# A helical minibinder against a Nostoc acetyltransferase

The binder covers a largely nonpolar patch on a GCN5-related N-acetyltransferase from Nostoc, where a helix lies beside a strand hairpin and a short helical turn.

Target sequence: MEFQLRQANKDDWDFIWSLRVVTMKDMIAQSYGWDENIQRSYAQESLTGKLILVYGVAVGVITFSDWGEQLHLTWLAIVPQMQRQGLGSNLIQYCQQQATKLGKPLTLQVLRNNPAVSLYRRFGFEISEQNTSDKCKDARLMRW

Starting binder, 69 residues: MSKAEEMLKAMRGFLKALNSEETKRLLSEEERRALKRKLNRAFTEGDEEEMRRVSREFRALLERRRAAQ

Modelled complex:
């Protein structure tokens, strides 16, 4: 499935926030708890990221952070109806290509209850035992 | 034939109609943003029925504004 990327902007806020709620709220509520103010702050960071478009329609968001020695995938989300269509695999490969271009490992954090862990493992990510102290004990750092 | 493809086509058509010159002339920016907000929520939730409801709301509003011209 082909996709395009577009720089996000303030007019995309309603989409990004709806996407955060629909893809993350249940998992976060079952993990460390859903605080709307905190989650709005995290979603606002994605205004600096890119929208994932299919046929000109925004279907997801991808956000990177360059941590100096590694490229960190801060958030990758796709609307539920576009999942299991091969788009997730293509996007993971895209992320790996970006890290390869920079010559850096690619990292991400995934909640323990997130079923995407198996998909990331199929693409060669491994759980890293070298966690920097973070505020959520329910997340695992994965590295490629 | 997939439901995902149908919703994607519907979303594309709706966004195109919301951005048309006629719609911009007949509806305020606030009204267009409110419809877009409802549509974004319905789309991200995968709620096909709600997308159709919002589409009907949009058409009814356009019809009323055309009649008032």
């Amino acid at each position: 499935m082909e996709f395009q990327l577009r720089q996000a902007n303030k007019d995309d806020w309603d989409f990004i926030w709806s996407l955060r709620v629909v893809t993350m709220k249940d998992m976060i509520a079952q993990s460390y708890g859903w605080d709307e103010n905190i989650q709005r702050s995290y979603a606002q960071e994605s205004l600096t990221g890119k929208l994932i478009l299919v046929y000109g329609v925004a279907v997801g968001v991808i956000t990177f952070s360059d941590w100096g020695e590694q490229l960190h995938l801060t958030w990758l989300a796709i609307v539920p109806q576009m999942q299991r269509q091969g788009l997730g695999s293509n996007l993971i490969q895209y992320c790996q290509q970006q890290a390869t271009k920079l010559g850096k490992p690619l990292t991400l954090q995934v909640l323990r209850n997130n079923p995407a862990v198996s998909l990331y493992r199929r693409f060669g990510f491994e759980i890293s035992e070298q966690n920097t102290s973070d505020k959520c004990k329910d997340a695992r750092l994965m590295r490629w | 034939m997939s439901k995902a493809e149908e919703m994607l086509k519907a979303m594309r058509g709706f966004l195109k109609a919301l951005n048309s010159e006629e719609t911009k002339r007949l509806l305020s920016e606030e009204e267009r943003r409110a419809l877009k907000r409802k549509l974004n929520r319905a789309f991200t939730e995968g709620d096909e029925e709600e997308m159709r409801r919002v589409s009907r709301e949009f058409r009814a509003l356009l019809e009323r504004r055309r009649a008032a011209q």

The binder's first helix rests mainly on the target's hairpin, around Tyr55 and Val57. Its third helix runs from target Asp14 and Phe15 toward Val79 and Gln81. All structures and binding effects here are computed predictions, and none has been measured. Each round alters the template, meaning the best design so far.

## The edges of the patch

Round 1 makes M7A/G46Y. Binder Met7 packs against target Gln81, which the loop residue Gly46 only grazes. Per the model, the pair probably lowers affinity sharply. Ala7 loses the contact, while Tyr46 now leans on Gln81. Either the missing methionine or a stiffer, bulkier loop could be responsible.

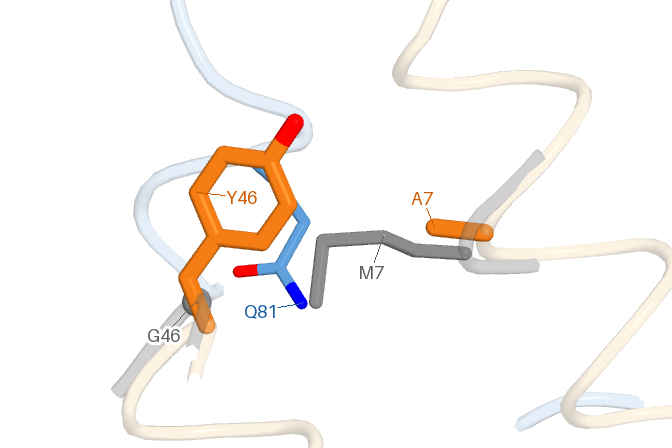
M7A/G46Y beside target Gln81, with old side chains in gray, new ones in orange and target residues in blue. Here and below, any dashes link polar atoms that lie close in one sampled model; the discussion ignores those that don't recur across predictions.

Round 2 makes R12W/R41Y. Binder Arg12 brushes target Tyr55 and Val57, and binder Arg41 brushes target Ser18. With these changes, the complex is predicted to form far less readily. No reliable binding arrangement emerges. The rings may fit poorly where flexible, charged chains sat, but their effects cannot be separated.

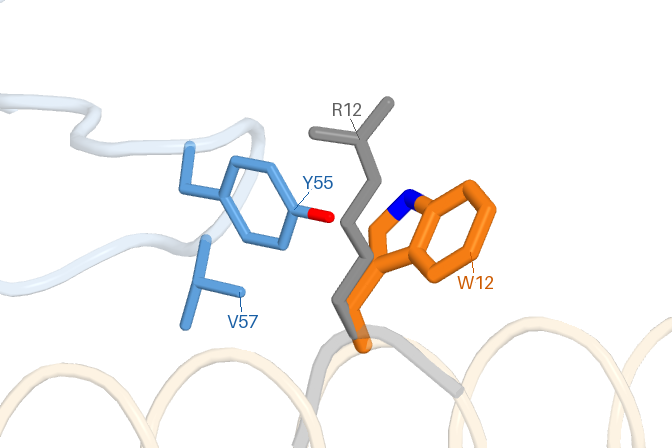
R12W near target Tyr55 and Val57.

## The third helix and the hairpin

Round 3 makes L39G, at a third-helix leucine with no lasting target contact. The predicted verdict on binding is about steady. Gly39 also stays clear of the target. Nearby, binder Thr44 gains target Leu19, while binder Asn40 loses target Phe15 and binder Phe43 loses target Val79, shifts that may offset one another. The template keeps Leu39.

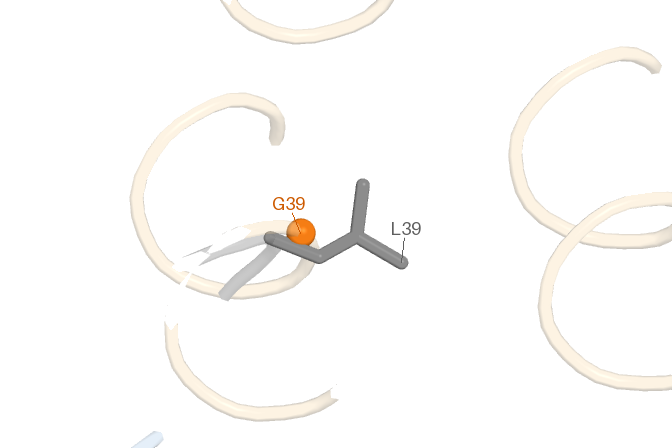
L39G, with no target residue close enough to draw.

Round 4 makes N40H, where binder Asn40 packs against target Phe15. Should this change be made, recognition of the target is expected to deteriorate. His40 only skims Phe15, although binder Thr44 picks up target Leu19. The rigid imidazole may settle poorly in this space.

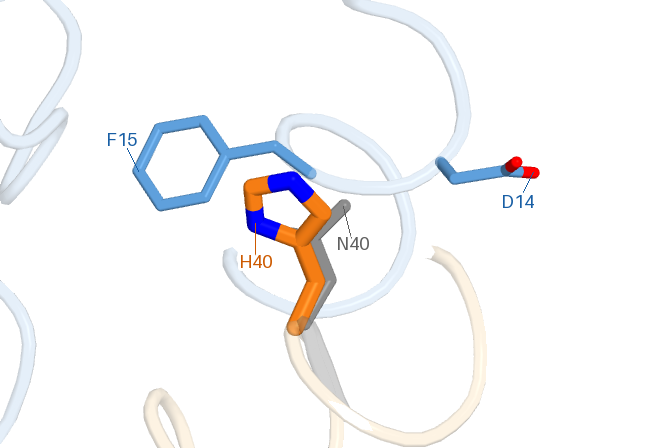
N40H beside target Asp14 and Phe15.

Round 5 makes F43M. Binder Phe43 lies against target Val57, Val59 and Val79, and its backbone hydrogen-bonds to target Gln81. The model's call is that binding is down. Met43 keeps the hydrogen bond and Val79 but loses the hairpin valines, and binder Asn40 leaves target Phe15. A broad ring seems to span this hydrophobic surface better than a slender chain.

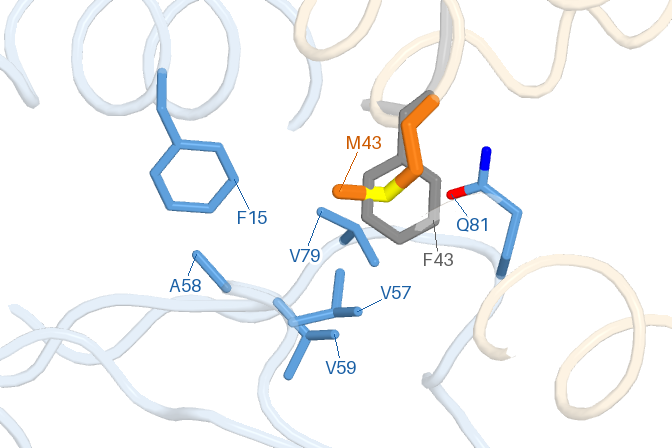
F43M among target Phe15, Val57, Val59, Val79 and Gln81.

Round 6 makes L8M. On the first helix, binder Leu8 nestles against target Val54, Tyr55, Val57 and Met82. According to the model, the change probably reduces affinity. Met8 retains those partners and adds Val59, while binder Thr44 loses target Phe15. The extra reach may not repay the cost of ordering a more flexible side chain.

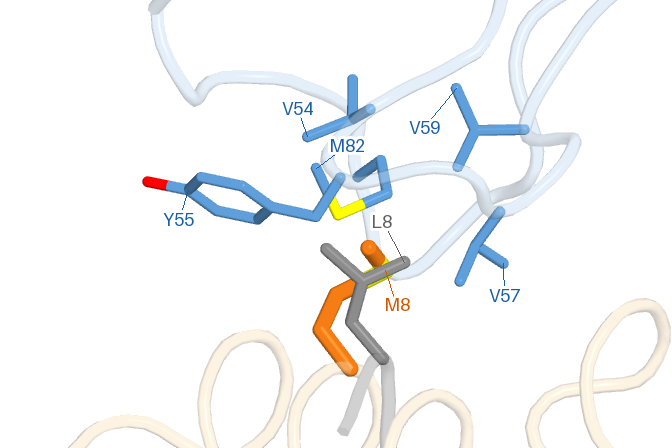
L8M against target Val54, Tyr55, Val57, Val59 and Met82.

Round 7 makes R37Q/F43L. Binder Arg37 packs against target Asp14 and forms a salt bridge with it, while binder Phe43 covers the target's valines. Upon these changes, the modelled complex forms less readily. Gln37 offers Asp14 a neutral hydrogen bond, and Leu43 holds Val79 and Gln81 but loses Val57 and Val59. Binder Asn40 also leaves target Phe15, and new first-helix contacts apparently fail to compensate. Losing the charge pair, the ring or both could explain the decline.

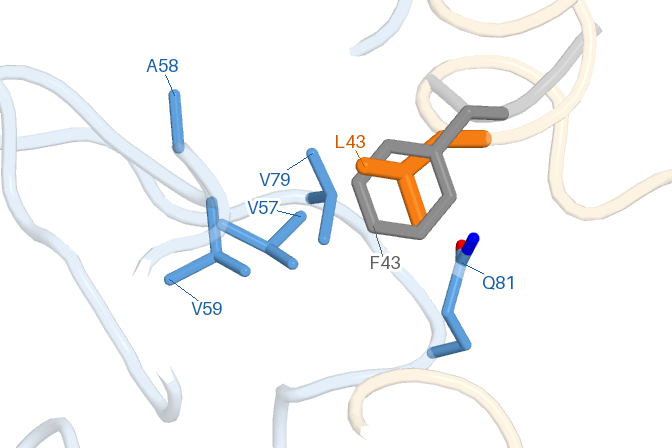
F43L near target Val57, Val59, Val79 and Gln81.

## Charged residues on the rim

Round 8 makes R12F, at the binder arginine that lightly touches target Tyr55 and Val57. The computed verdict is that binding worsens. Phe12 packs against Val57, so the contacts offer no clear explanation. This partly exposed position may prefer a polar tip, which would also fit the tryptophan variant.

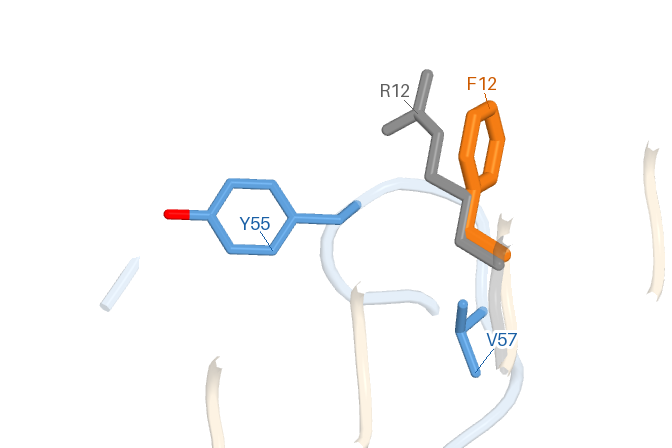
R12F beside target Tyr55 and Val57.

Round 9 makes R37M alone, at the binder arginine paired with target Asp14. With this change, recognition is expected to deteriorate. Met37 still packs against Asp14 but cannot form a salt bridge. Together with the glutamine variant, this suggests that the positive charge matters.

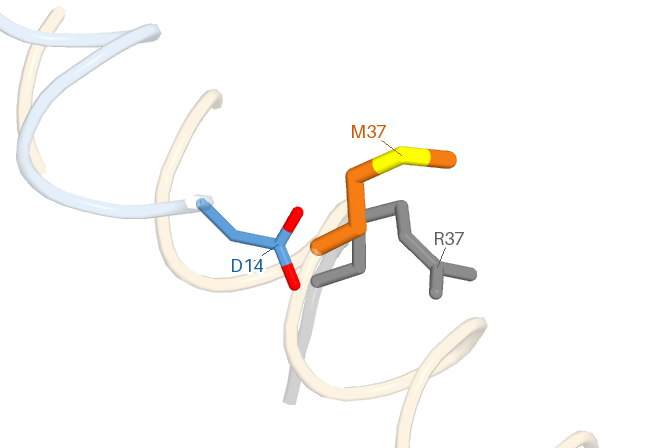
R37M opposite target Asp14.

Round 10 makes E45V, where binder Glu45 just reaches target Val22. The computed call has binding down. Val45 packs against Val22, but binder Asn40 loses target Phe15. A small hydrophobic gain may be outweighed by that loss or by valine's weaker preference for helices.

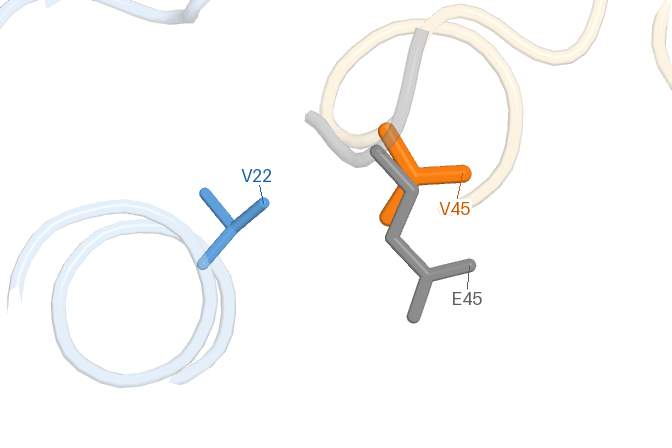
E45V beside target Val22.

## The Phe15 hollow and the hairpin face

Round 11 makes T44E. Binder Thr44 sits in a hollow lined by target Phe15, Ser18 and Val79. Per the model, affinity probably falls steeply. The binder no longer finds a dependable placement, likely because a carboxylate is costly to bury among mostly nonpolar groups.

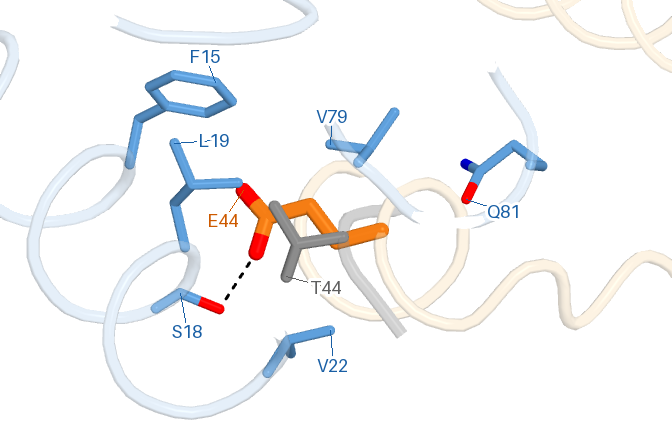
T44E amid target Phe15, Ser18, Leu19, Val22 and Val79.

Round 12 makes T44L, replacing the same threonine against target Phe15, Ser18 and Val79. The complex is predicted to form less readily. Leu44 keeps these partners and adds Leu19, but binder Asn40 loses target Phe15. Leucine suits the chemistry, yet its extra length may disturb how the helix sits.

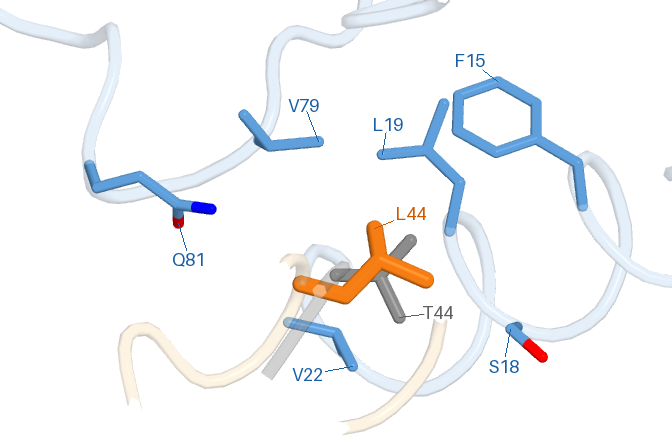
T44L amid target Phe15, Ser18, Leu19, Val22 and Val79.

Round 13 makes L8Y/G46Y. Binder Leu8 rests on the target's hairpin and Met82, and binder Gly46 grazes target Gln81. The predicted verdict is much worse binding. The model cannot dock this variant with confidence. A buried hydroxyl at position 8 could be costly, as could losing the loop glycine. G46Y also features in the large drop of round 1, but is never tested alone.

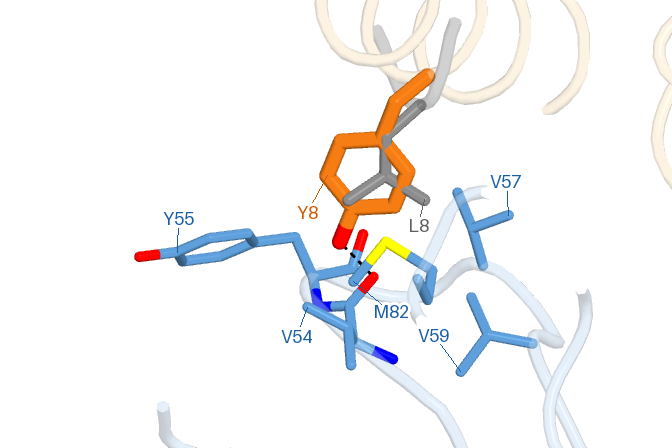
L8Y near target Val54, Tyr55, Val57, Val59 and Met82.

Round 14 makes L8F/T44V. Binder Leu8 touches target Val54, Tyr55, Val57 and Met82, and binder Thr44 touches target Phe15, Ser18 and Val79. Should both changes be made, recognition is expected to improve, and this design becomes the template.

Phe8 keeps leucine's partners, while Val44 adds Leu19 and Val22 to threonine's. Binder Ala4 gains target Gln81 and binder Leu15 gains target Val57, although the Arg37 salt bridge and Asn40's packing drop out. Valine swaps threonine's hydroxyl for a methyl at nearly the same size, plausibly suiting the hollow, and phenylalanine offers a rigid, wholly nonpolar face. Neither change can be credited alone.

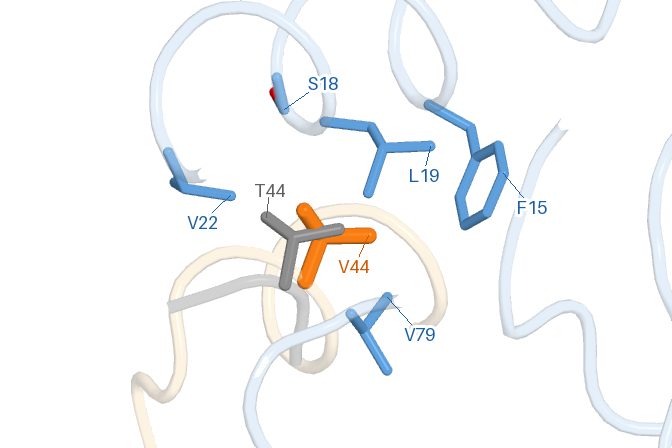
T44V amid target Phe15, Ser18, Leu19, Val22 and Val79.

## Around position 40 and away from the target

Round 15 makes N40E on the L8F/T44V template, where binder Asn40 now only brushes target Phe15. The model's call is that binding is up, and the change is carried forward. Glu40 lightly touches target Phe15 and Ala58, while binder Lys36 comes near the like-charged target Arg6. These contacts do not explain the gain. Glutamate may support the helix better than asparagine or histidine.

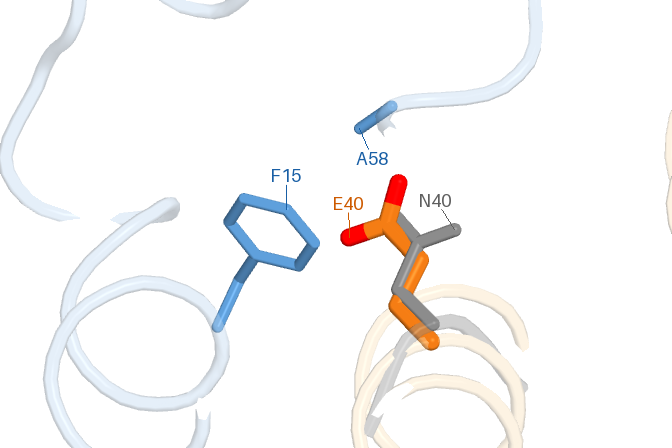
N40E near target Phe15 and Ala58.

Round 16 makes L39G on the L8F/N40E/T44V template, where binder Leu39 still has no stable target contact. Per the model, the change probably boosts affinity, and it joins the template. Gly39 gains no partner, so the contacts leave this unexplained. Since the same change is about neutral in round 3, its effect appears to depend on the surrounding sequence.

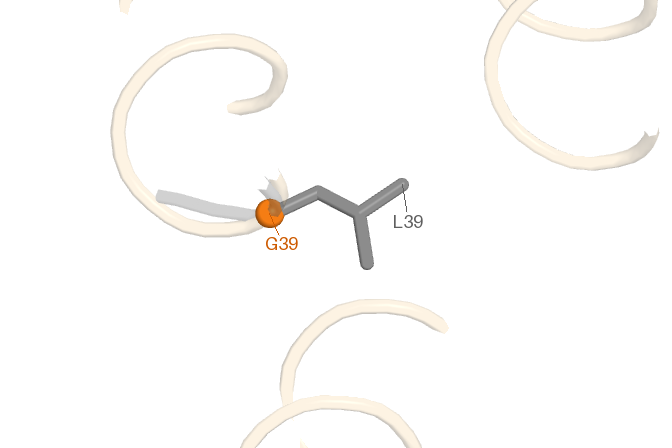
L39G, with no target residue within drawing distance.

Round 17 makes R66K, at a fourth-helix arginine with no persistent target contact. The modelled complex forms about as readily as before. Lys66 keeps the charge and likewise stays off the interface, which probably explains the indifference. The template retains Arg66.

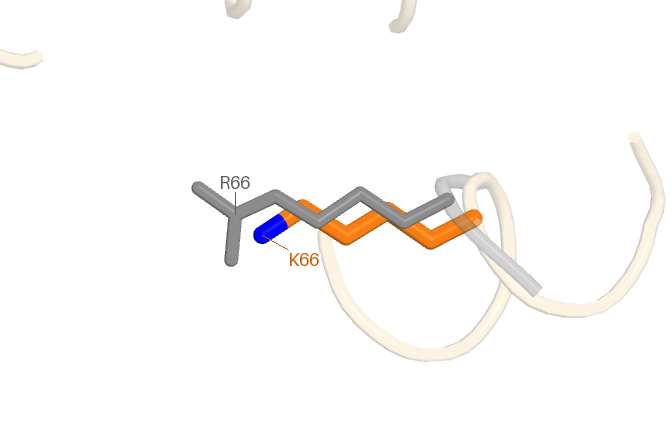
R66K, with no target residue near enough to show.

## The whole interface

The best design carries L8F/L39G/N40E/T44V. It is predicted to bind far better than the starting binder, with a confidently modelled interface.

Final binder: MSKAEEMFKAMRGFLKALNSEETKRLLSEEERRALKRKGERAFVEGDEEEMRRVSREFRALLERRRAAQ

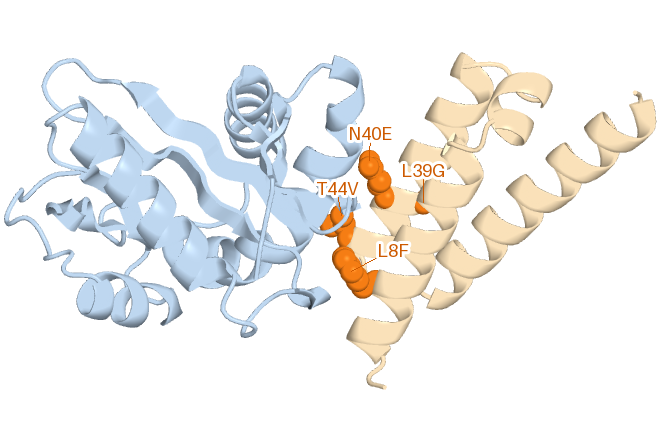
The final complex, with the target in pale blue, the binder in pale orange and side chains that differ from the start as orange spheres.

The predictions favor well-fitted nonpolar side chains at binder positions 8, 43 and 44. Phe8 covers the target's hairpin and Met82, supported by binder Met11 and Leu15 on target Val57. Phe43 bridges target Val57 and Val79 while its backbone hydrogen-bonds to Gln81. Compact Val44 fills the hollow formed by target Phe15, Ser18, Leu19, Val22 and Val79. The evidence for Phe8 and Val44 applies to them as a pair.

At the rim, the predictions favor keeping binder Arg12, Glu45 and Arg37, whose salt bridge to target Asp14 is present again in the final model. Glu40 and Gly39 help in this background for unclear reasons, with Glu40 tolerated near the like-charged target Asp12.

They disfavor glutamate or leucine at position 44, methionine at 8, loss of the ring at 43, histidine at 40 and hydrophobic replacements for those rim charges. Tyrosine at loop position 46 is suspect. Added contacts alone are a poor guide on this target, where size and shape appear to matter as much as hydrophobicity.